# Fitting a helical minibinder to a bacterial CheW-like domain

How does a small helical protein hold on to a surface made largely of loops? The site on this bacterial CheW-like domain-containing protein mixes leucines, valines, prolines and aromatic rings with charged groups and exposed backbone. A binder has to cover the greasy parts without leaving polar atoms stranded away from water.

The target sequence: MEYFTFKANERYFGVEAQFVHRVLEGMPIARVPLVPACYLGLIYYRGDLFDVIDAANLLSSGAKSLNRKDARIVLFKWNQRKLALVPDEIIGLVWFDNIKGDGTVYSHNNFSVRIITPNAVWDSLLELSYGRPSKV

The starting binder, an 85-residue minibinder: SKSMRELLKVRDKLAKALRGVEEAGPGAGITPNELVESFTEIVGRSDSHRELVQAFAALVREVAENPSPEIRAFLLALARELEAQ

Co-folded model of the target and the binder:
């Protein structure tokens, strides 16, 4: 099966290529205040509204994005949902055999690639909080 | 603090409104005023959440693609209604 692979804070991830709708460059992101640092904002693209997420910040223990100058935005569509990720680097398309689903780790060119699903990314986002922290 | 589930419900309502305008044209579904009332019900009224409402107004003014005139008109009307809060 073909996987779209990317790098986020020195870790490698793969998502089934069928879920990748488009890769954008230079698209302005509309900011939303009071959201977790991983939530970069929203974009409107060809009739669809996408939440834009910092992949390194969400997937790699809150690490900040390392390079946002030439950042590309990867749009995902699945099951009537839309989500976008901004990785540190796009690696490319890779074939993996006998995939067992989310969380499986495969070797590719001496890198460990962790398979993730858009649902797993979505669920991680839902567990976060927004709003001003309480002042004590 | 509130969970992202509530924020994403607000975003879902906006996305549904935009699909309605796209599919059936302006006036076929929820109005900008009704959408703002739905946002307020979900997010609640507080100083923290008022900033979220204003951010959605900024969103509708920052268009990532050149949408149809109908979508742009809906977004501008929504922005004006949000800004009046």
């Amino acid at each position: 099966m073909e996987y779209f692979t990317f790098k986020a804070n020195e870790r490698y991830f793969g998502v089934e290529a069928q879920f990748v709708h488009r890769v954008l460059e230079g698209m302005p992101i509309a900011r939303v205040p009071l959201v977790p640092a991983c939530y970069l904002g929203l974009i409107y693209y060809r009739g669809d509204l996408f939440d834009v997420i910092d992949a390194a910040n969400l997937l790699s223990s809150g690490a900040k994005s390392l390079n946002r100058k030439d950042a590309r935005i990867v749009l995902f569509k699945w099951n009537q949902r839309k989500l976008a990720l901004v990785p540190d680097e796009i690696i490319g398309l890779v074939w993996f055999d006998n995939i067992k689903g989310d969380g499986t780790v495969y070797s590719h060119n001496n890198f460990s690639v962790r398979i993730i699903t858009p649902n797993a990314v979505w669920d991680s986002l839902l567990e976060l909080s927004y709003g001003r922290p309480s002042k004590v | 603090s509130k969970s992202m589930r509530e924020l994403l419900k607000v975003r879902d309502k906006l996305a549904k409104a935009l699909r309605g305008v796209e599919e059936a044209g302006p006036g076929a579904g929820i109005t900008p005023n009704e959408l703002v009332e739905s946002f307020t019900e979900i997010v609640g009224r507080s100083d923290s959440h008022r900033e979220l409402v204003q951010a959605f107004a900024a969103l509708v003014r920052e268009v990532a693609e050149n949408p149809s005139p109908e979508i742009r008109a809906f977004l501008l009307a929504l922005a004006r209604e949000l800004e009046a809060q």

All the structures and changes in binding described here were predicted by computation, and none was measured. A script chose the substitutions, and each design was built on and compared with the incumbent, the best design up to that point.

## The first helix and the target's Tyr44 and Trp122

The first design combined E22R and E51V, and predicted affinity was essentially unchanged. The binder's Glu22, in helix 1, had hydrogen-bonded to the target's Tyr44, whereas arginine only brushed the target's Arg46 and Gly47. In helix 3, Val51 gave up glutamate's salt bridge to the target's Arg132 and its contact with Leu34. New packing elsewhere along that helix may have compensated. The starting design remained the incumbent.

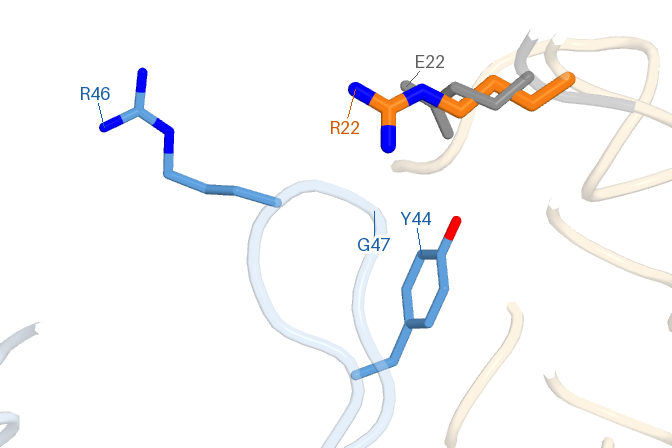
E22R beside the target's Tyr44, Arg46 and Gly47, with the old side chain in gray, the new one in orange and target residues in blue. In every panel, a dashed line is a polar contact in that particular model; the text goes by what most predictions agree on, which may be fewer bonds.

With E6K and L8S, the modelled interface deteriorated sharply, and the binder could no longer be placed reliably. Its Glu6 had only grazed the target's Tyr130, but its Leu8 had rested against Trp122. Trading that hydrophobic contact for a small hydroxyl side chain seems the likelier cause, although the charge reversal came with it.

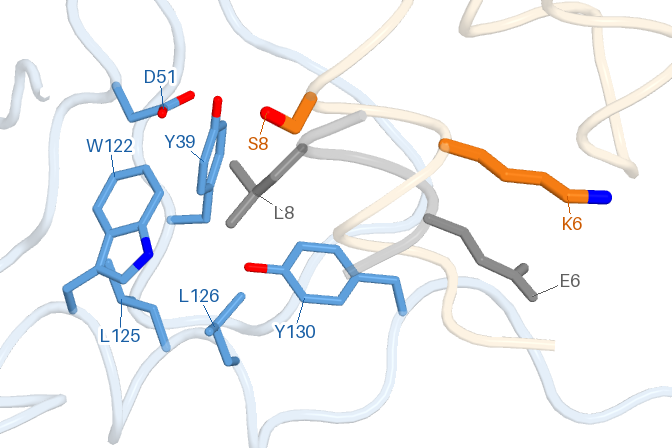
L8S and E6K with the target's Tyr39, Asp51, Trp122, Leu125, Leu126 and Tyr130.

E22D and E23A left predicted binding about where it was, so neither was kept. Aspartate, one methylene shorter than glutamate, lost the hydrogen bond to the target's Tyr44, while binder position 23 made no lasting contact before or after. Once again, that bond looked dispensable.

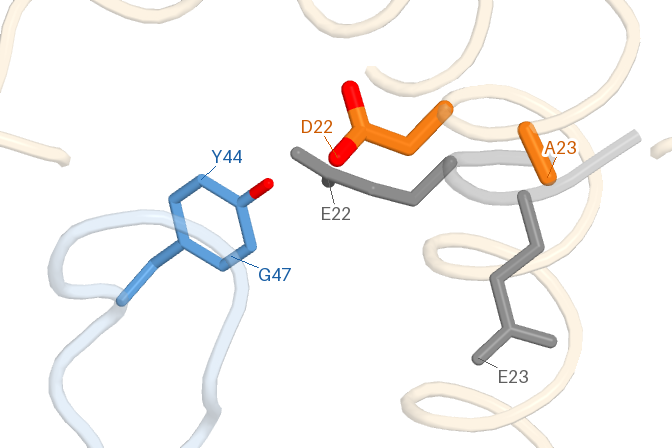
E22D and E23A near the target's Tyr44 and Gly47.

## The target's Leu42, Leu49 and Leu128

Predicted affinity fell with L14Y and E62P, and no dependable model of the complex emerged. The binder's Leu14 had met the target's Leu49, a snug aliphatic pairing that tyrosine might crowd. Binder Glu62 had only skimmed the target's Ile29 and Ala30, but proline lacks a backbone NH and could have disrupted helix 3. Either substitution might be responsible.

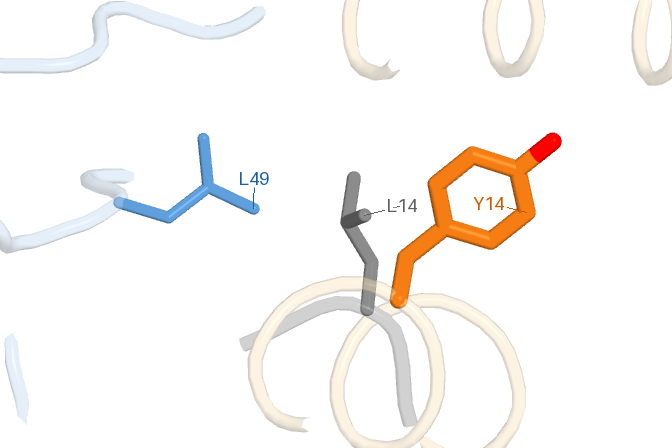
L14Y next to the target's Leu49.

The pair M4S and L59R was predicted to weaken binding severely, leaving the binder's position uncertain. Its Met4 had nestled among the target's Pro36, Tyr39, Leu125 and Leu128, with a backbone hydrogen bond to Leu128. Its Leu59 had covered the target's Ala30 and Leu42. Serine probably left the first patch underfilled, while arginine brought a charge to the second.

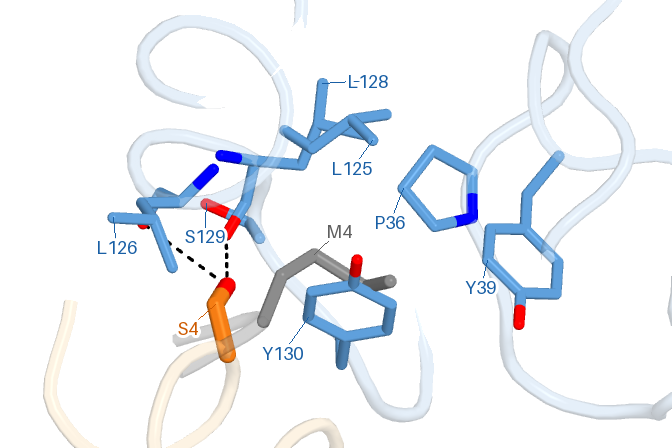
M4S among the target's Pro36, Tyr39, Leu125, Leu126, Leu128, Ser129 and Tyr130.

For M4R with P67F, predicted affinity was far lower, again without a trustworthy binding mode. The binder's Pro67 sat in a loop with no persistent target contact, so suspicion falls on losing Met4. Arginine is long and flexible too, but its charged tip is costly to bury among leucines. An effect of Phe67 on the fold cannot be excluded.

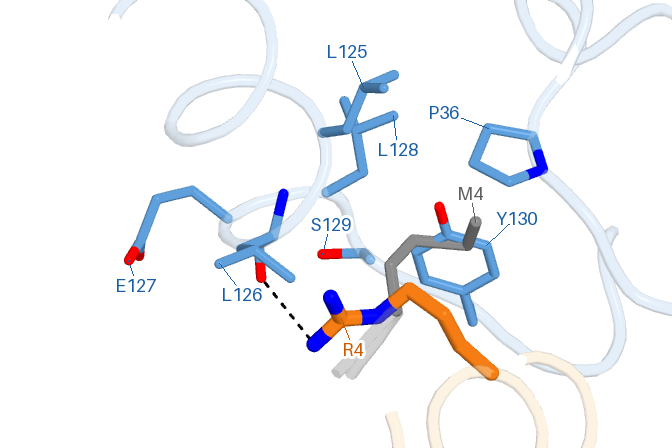
M4R with the target's Pro36 and the stretch from Leu125 to Tyr130.

S3P and L59V came next, and the modelled interface improved. In helix 3, the smaller, branched Val59 touched the target's Val32 instead of Ala30 and Leu42. Binder position 3 stayed at the fringe of the target's Leu128 to Tyr130, where proline may have stiffened the approach to helix 1. Binder Leu52, Glu62 and Val63 also gained contacts, but they had done so in the first design without net benefit, so the cause is unclear. This design became the incumbent.

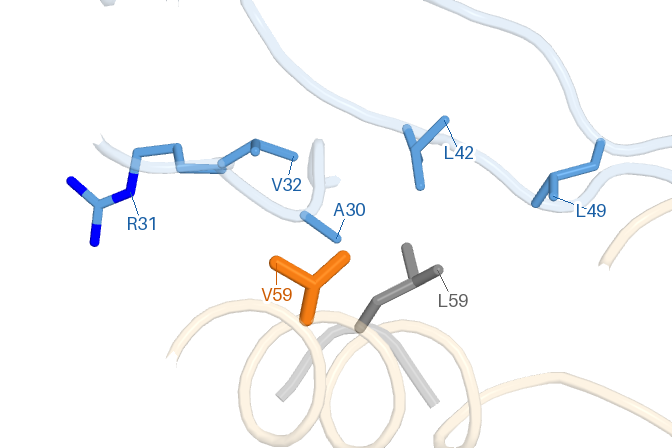
L59V with the target's Ala30, Arg31, Val32, Leu42 and Leu49.

## Along helix 1, from the target's Tyr44 to Tyr130

Combining L8K with E22A was predicted to impair binding heavily, and the complex could not be modelled with confidence. In the incumbent, Leu8 lay against the target's Trp122 and Leu125, and Glu22 reached Tyr44 and Gly47. Since Glu22 had already been replaced without penalty, lysine's charge on a hydrophobic patch is the more plausible problem.

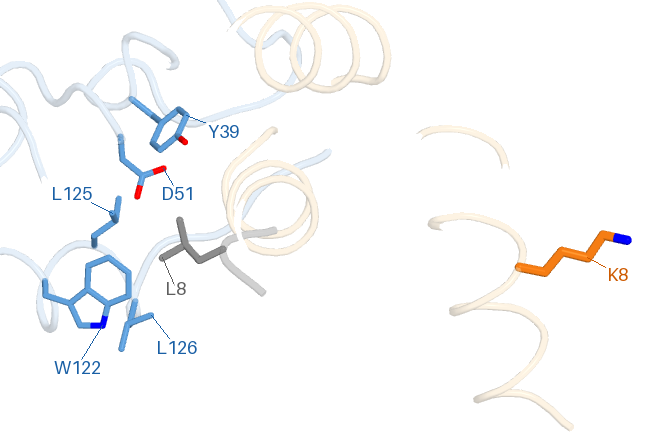
L8K laid onto the earlier design's pose, with the target's Tyr39, Asp51, Trp122, Leu125 and Leu126.

Predicted affinity fell steeply with L14N and E22Y, and no reliable placement was found. Asparagine put a polar amide where the binder's Leu14 had touched the target's Leu49, and it also favors helices less than leucine does. Both replacements of Leu14 thus accompanied losses, though here the bulky ring at position 22, formerly the partner of the target's Tyr44, may have contributed.

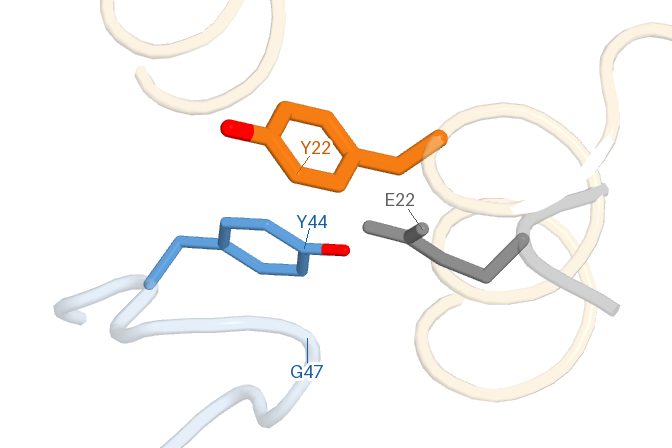
E22Y beside the target's Tyr44 and Gly47.

L7F with R19M made no clear difference to predicted affinity. The binder's Leu7 had leaned on the target's Tyr130, while phenylalanine reached Val32, Tyr39 and Leu42. Met19 removed a positive charge near the target's Lys82. However, binder Lys2 and Met4 lost their backbone hydrogen bonds to the target's Tyr130 and Leu128, and Ser1 gained one to Ser129. Gains and losses may have cancelled, and the incumbent stayed.

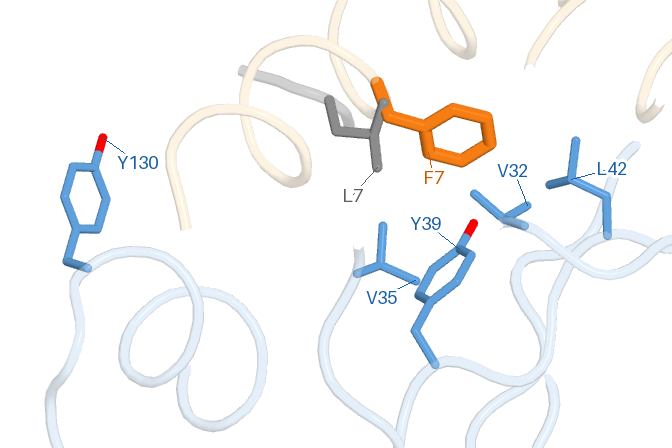
L7F with the target's Val32, Val35, Tyr39, Leu42 and Tyr130.

The modelled interface also held steady under R11H and A55Y, which were not carried forward. The binder's Arg11 had formed a salt bridge with the target's Asp51 while lying across Leu42 and Leu49. Histidine kept the Leu42 contact and hydrogen-bonded to Asp51 and Tyr39, apparently an adequate alternative. Binder Tyr55 touched the target's Pro33, just as the much smaller alanine had.

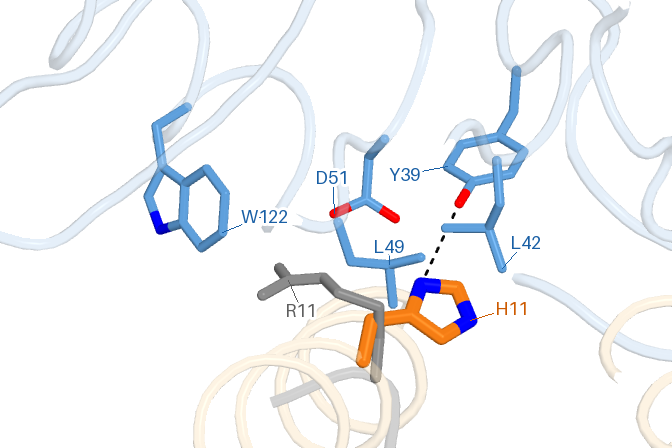
R11H with the target's Tyr39, Leu42, Leu49, Asp51 and Trp122.

## The target's Val32 loop and leucine-rich helix

With M4Q and L8D, predicted affinity was much lower and the binder had no well-defined place on the target. Its Met4 and Leu8 had together covered the target's Tyr39, Trp122, Leu125 and Leu128. Glutamine resembles methionine in size but is polar, and aspartate would bring a negative charge near the target's Asp51. Both plausibly spoiled the same nonpolar face.

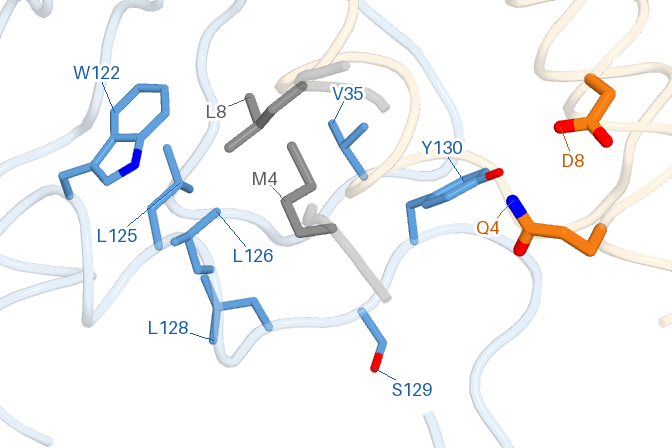
M4Q and L8D laid onto the earlier design's pose, with the target's Val35, Trp122, Leu125, Leu126 and Leu128 to Tyr130.

P3L and V59I were predicted to weaken binding. Ile59 extended valine's contact with the target's Val32 to Ala30 and Arg31, and Leu3 now grazed the target's Leu34 rather than the Tyr130 loop. Meanwhile, binder Lys2 and Met4 lost their backbone bonds to that loop, although Ser1 gained one. Similar losses had been tolerated with L7F and R19M, so they do not fully explain the result.

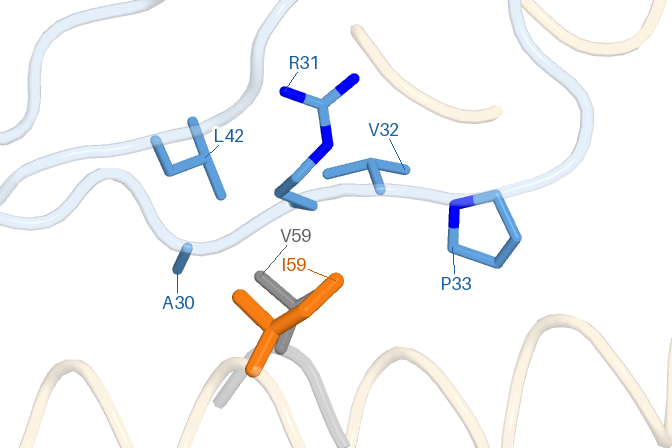
V59I with the target's Ala30 to Pro33 and Leu42.

When M4Y was paired with E62I, the modelled interface deteriorated badly, yielding no credible arrangement. Binder Glu62 had touched the target's Ala30, and Met4 had fitted among Tyr39, Leu125 and Leu128. A rigid, hydroxyl-tipped ring probably could not mold itself to that space as methionine did, though Ile62 may share the blame.

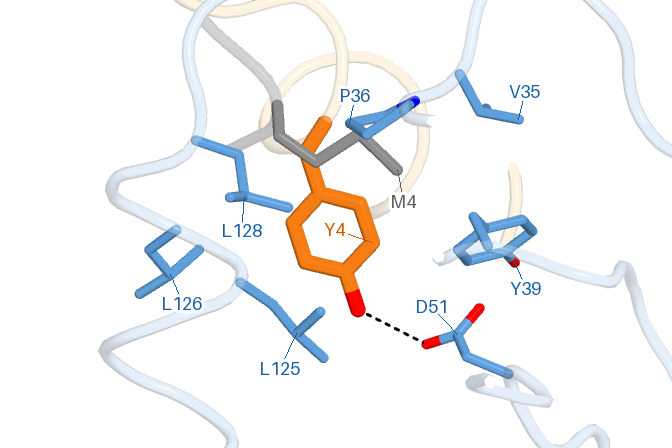
M4Y with the target's Val35, Pro36, Tyr39, Asp51, Leu125, Leu126 and Leu128.

With L8F and E62R, predicted affinity rose substantially. Phe8 kept leucine's contacts with the target's Trp122 and Leu125 and added Tyr39, Asp51 and Leu126, while Arg62 let go of the target's Ala30. The binder settled differently: its Met4 reached the target's Tyr130, and its Glu22 and Pro32 lay against Tyr44. Its Arg11 lost some packing, and its Glu51 lost the salt bridge to the target's Arg132. A larger hydrophobic ring filling an aromatic-lined pocket is the likeliest explanation, though L8F was never tested alone. This design took over as incumbent.

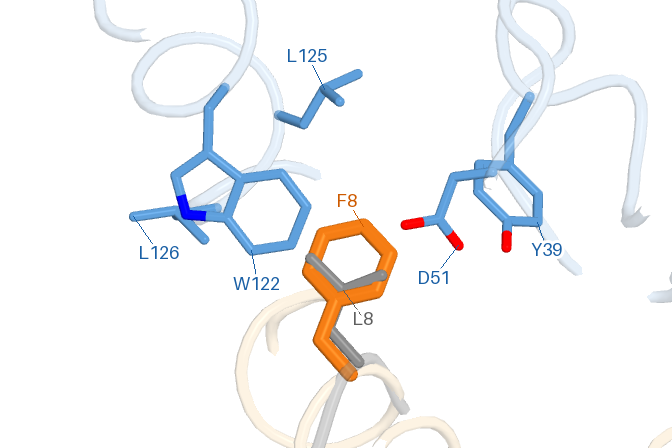
L8F with the target's Tyr39, Asp51, Trp122, Leu125 and Leu126.

## Helix 2 and the binder's N-terminus

E22R and V43L were predicted to impair binding. Arg22 still hydrogen-bonded to the target's Tyr44 but no longer lay against it. In helix 2, Val43 had fitted against the target's Val32 and Pro33, whereas leucine met Val32, Leu34 and Val35. Binder Thr40 lost its contacts with the target's Ala30 and Val32, suggesting that the longer side chain nudged the helix away.

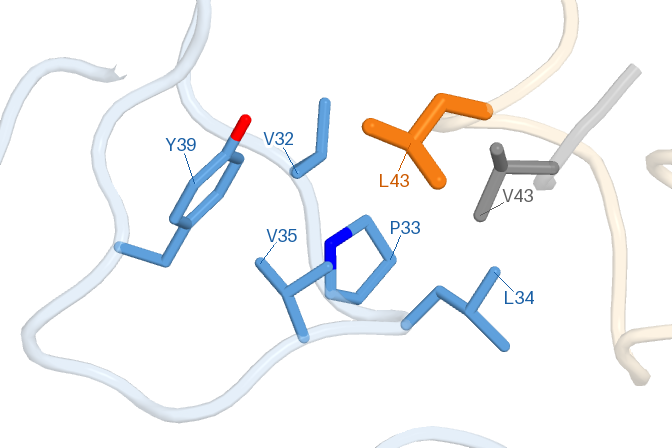
V43L with the target's Val32 to Val35 and Tyr39.

Predicted affinity was far lower for V43F with L52H. Phe43 left the target's Val32 and Pro33 and only skimmed Tyr130. In helix 3, polar His52 made glancing contacts where leucine had rested on the target's Tyr130. The binder's Gly44 also lost its backbone hydrogen bond to the target's Arg132. Excess bulk and lost hydrophobic packing could both have mattered.

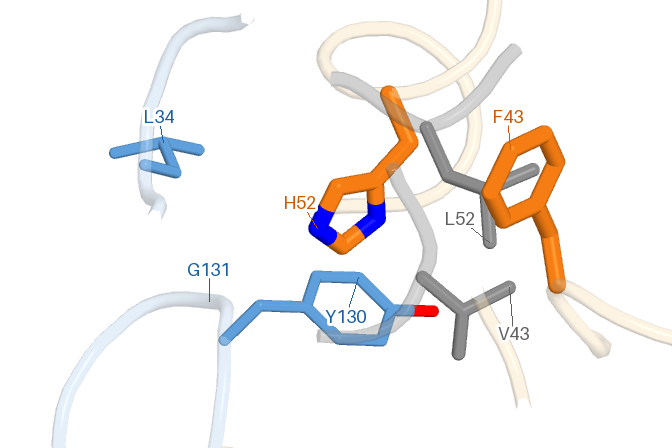
V43F and L52H with the target's Leu34, Tyr130 and Gly131, the old binder laid onto the new pose.

K2R and V43P brought a large fall in predicted affinity. Arg2 preserved lysine's backbone bond and packing with the target's Tyr130, but Pro43 lost touch with the target. The binder moved, regaining some helix 3 contacts while its Leu18, Pro32 and Val36 parted from the target's Leu49, Tyr44 and Leu42, respectively. Proline distorting helix 2 is the more likely cause.

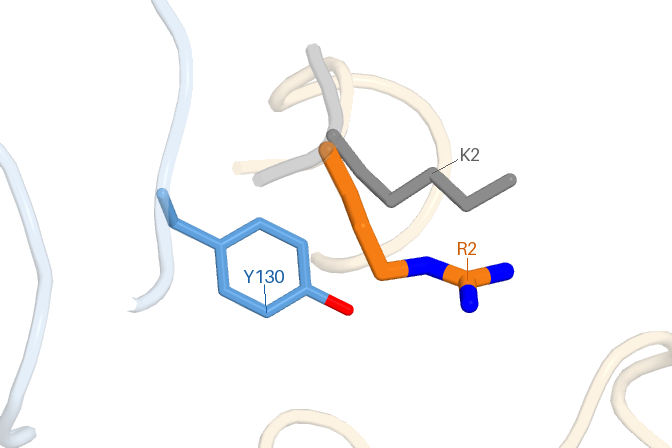
K2R beside the target's Tyr130.

S1N and K2L left predicted binding roughly level, and the incumbent stood. Asn1 lost serine's backbone hydrogen bonds to the target's Arg132 and Ser134, while binder Pro3 gained a contact with the target's Glu127. Leu2 kept both the backbone bond and the packing at the target's Tyr130, as expected of an interaction that depends little on the side chain's charge.

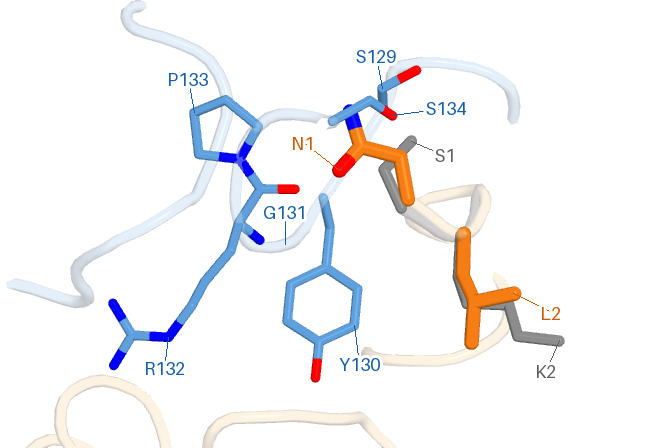
S1N and K2L along the target's Ser129 to Ser134.

## What the target wants

The best design overall carried S3P, L8F, L59V and E62R. Its interface was modelled with confidence, and its predicted affinity was far higher than at the start.

Its sequence: SKPMRELFKVRDKLAKALRGVEEAGPGAGITPNELVESFTEIVGRSDSHRELVQAFAAVVRRVAENPSPEIRAFLLALARELEAQ

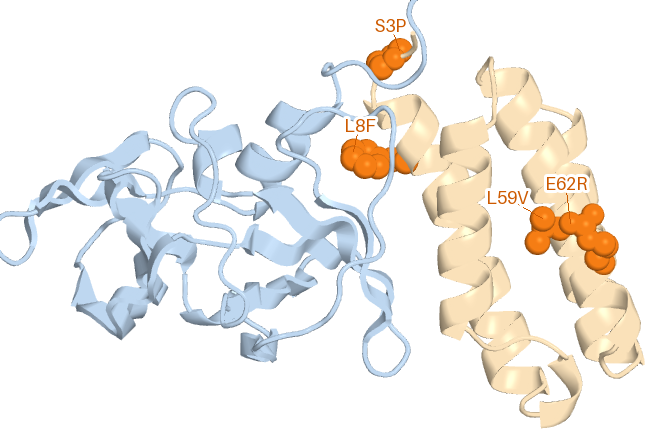
The whole final complex, with the target in pale blue, the binder in pale orange and side chains that differ from the start as orange spheres.

Because substitutions came in pairs, the lessons rest on recurring patterns. The predictions favor a hydrophobic face on helix 1: flexible methionine at binder position 4 against the target's Pro36, Tyr39 and Leu128, phenylalanine at 8 against Trp122 and Leu125, and leucine at 14 against Leu49. They also favor a compact valine at binder position 43, beside the target's Val32 and Pro33, and probably leucine at 52, against Tyr130.

Around this core, the models pair the binder's N-terminal backbone with the target's Tyr130 loop, and accept arginine or histidine at binder position 11 opposite the target's Asp51. Binder position 22 appeared more forgiving, at least early on.

The predictions argue against polar or charged side chains at binder positions 4, 8 and 14, tyrosine at 4 or 14, anything bulkier than valine at 43, and proline within the helices at 43 or 62.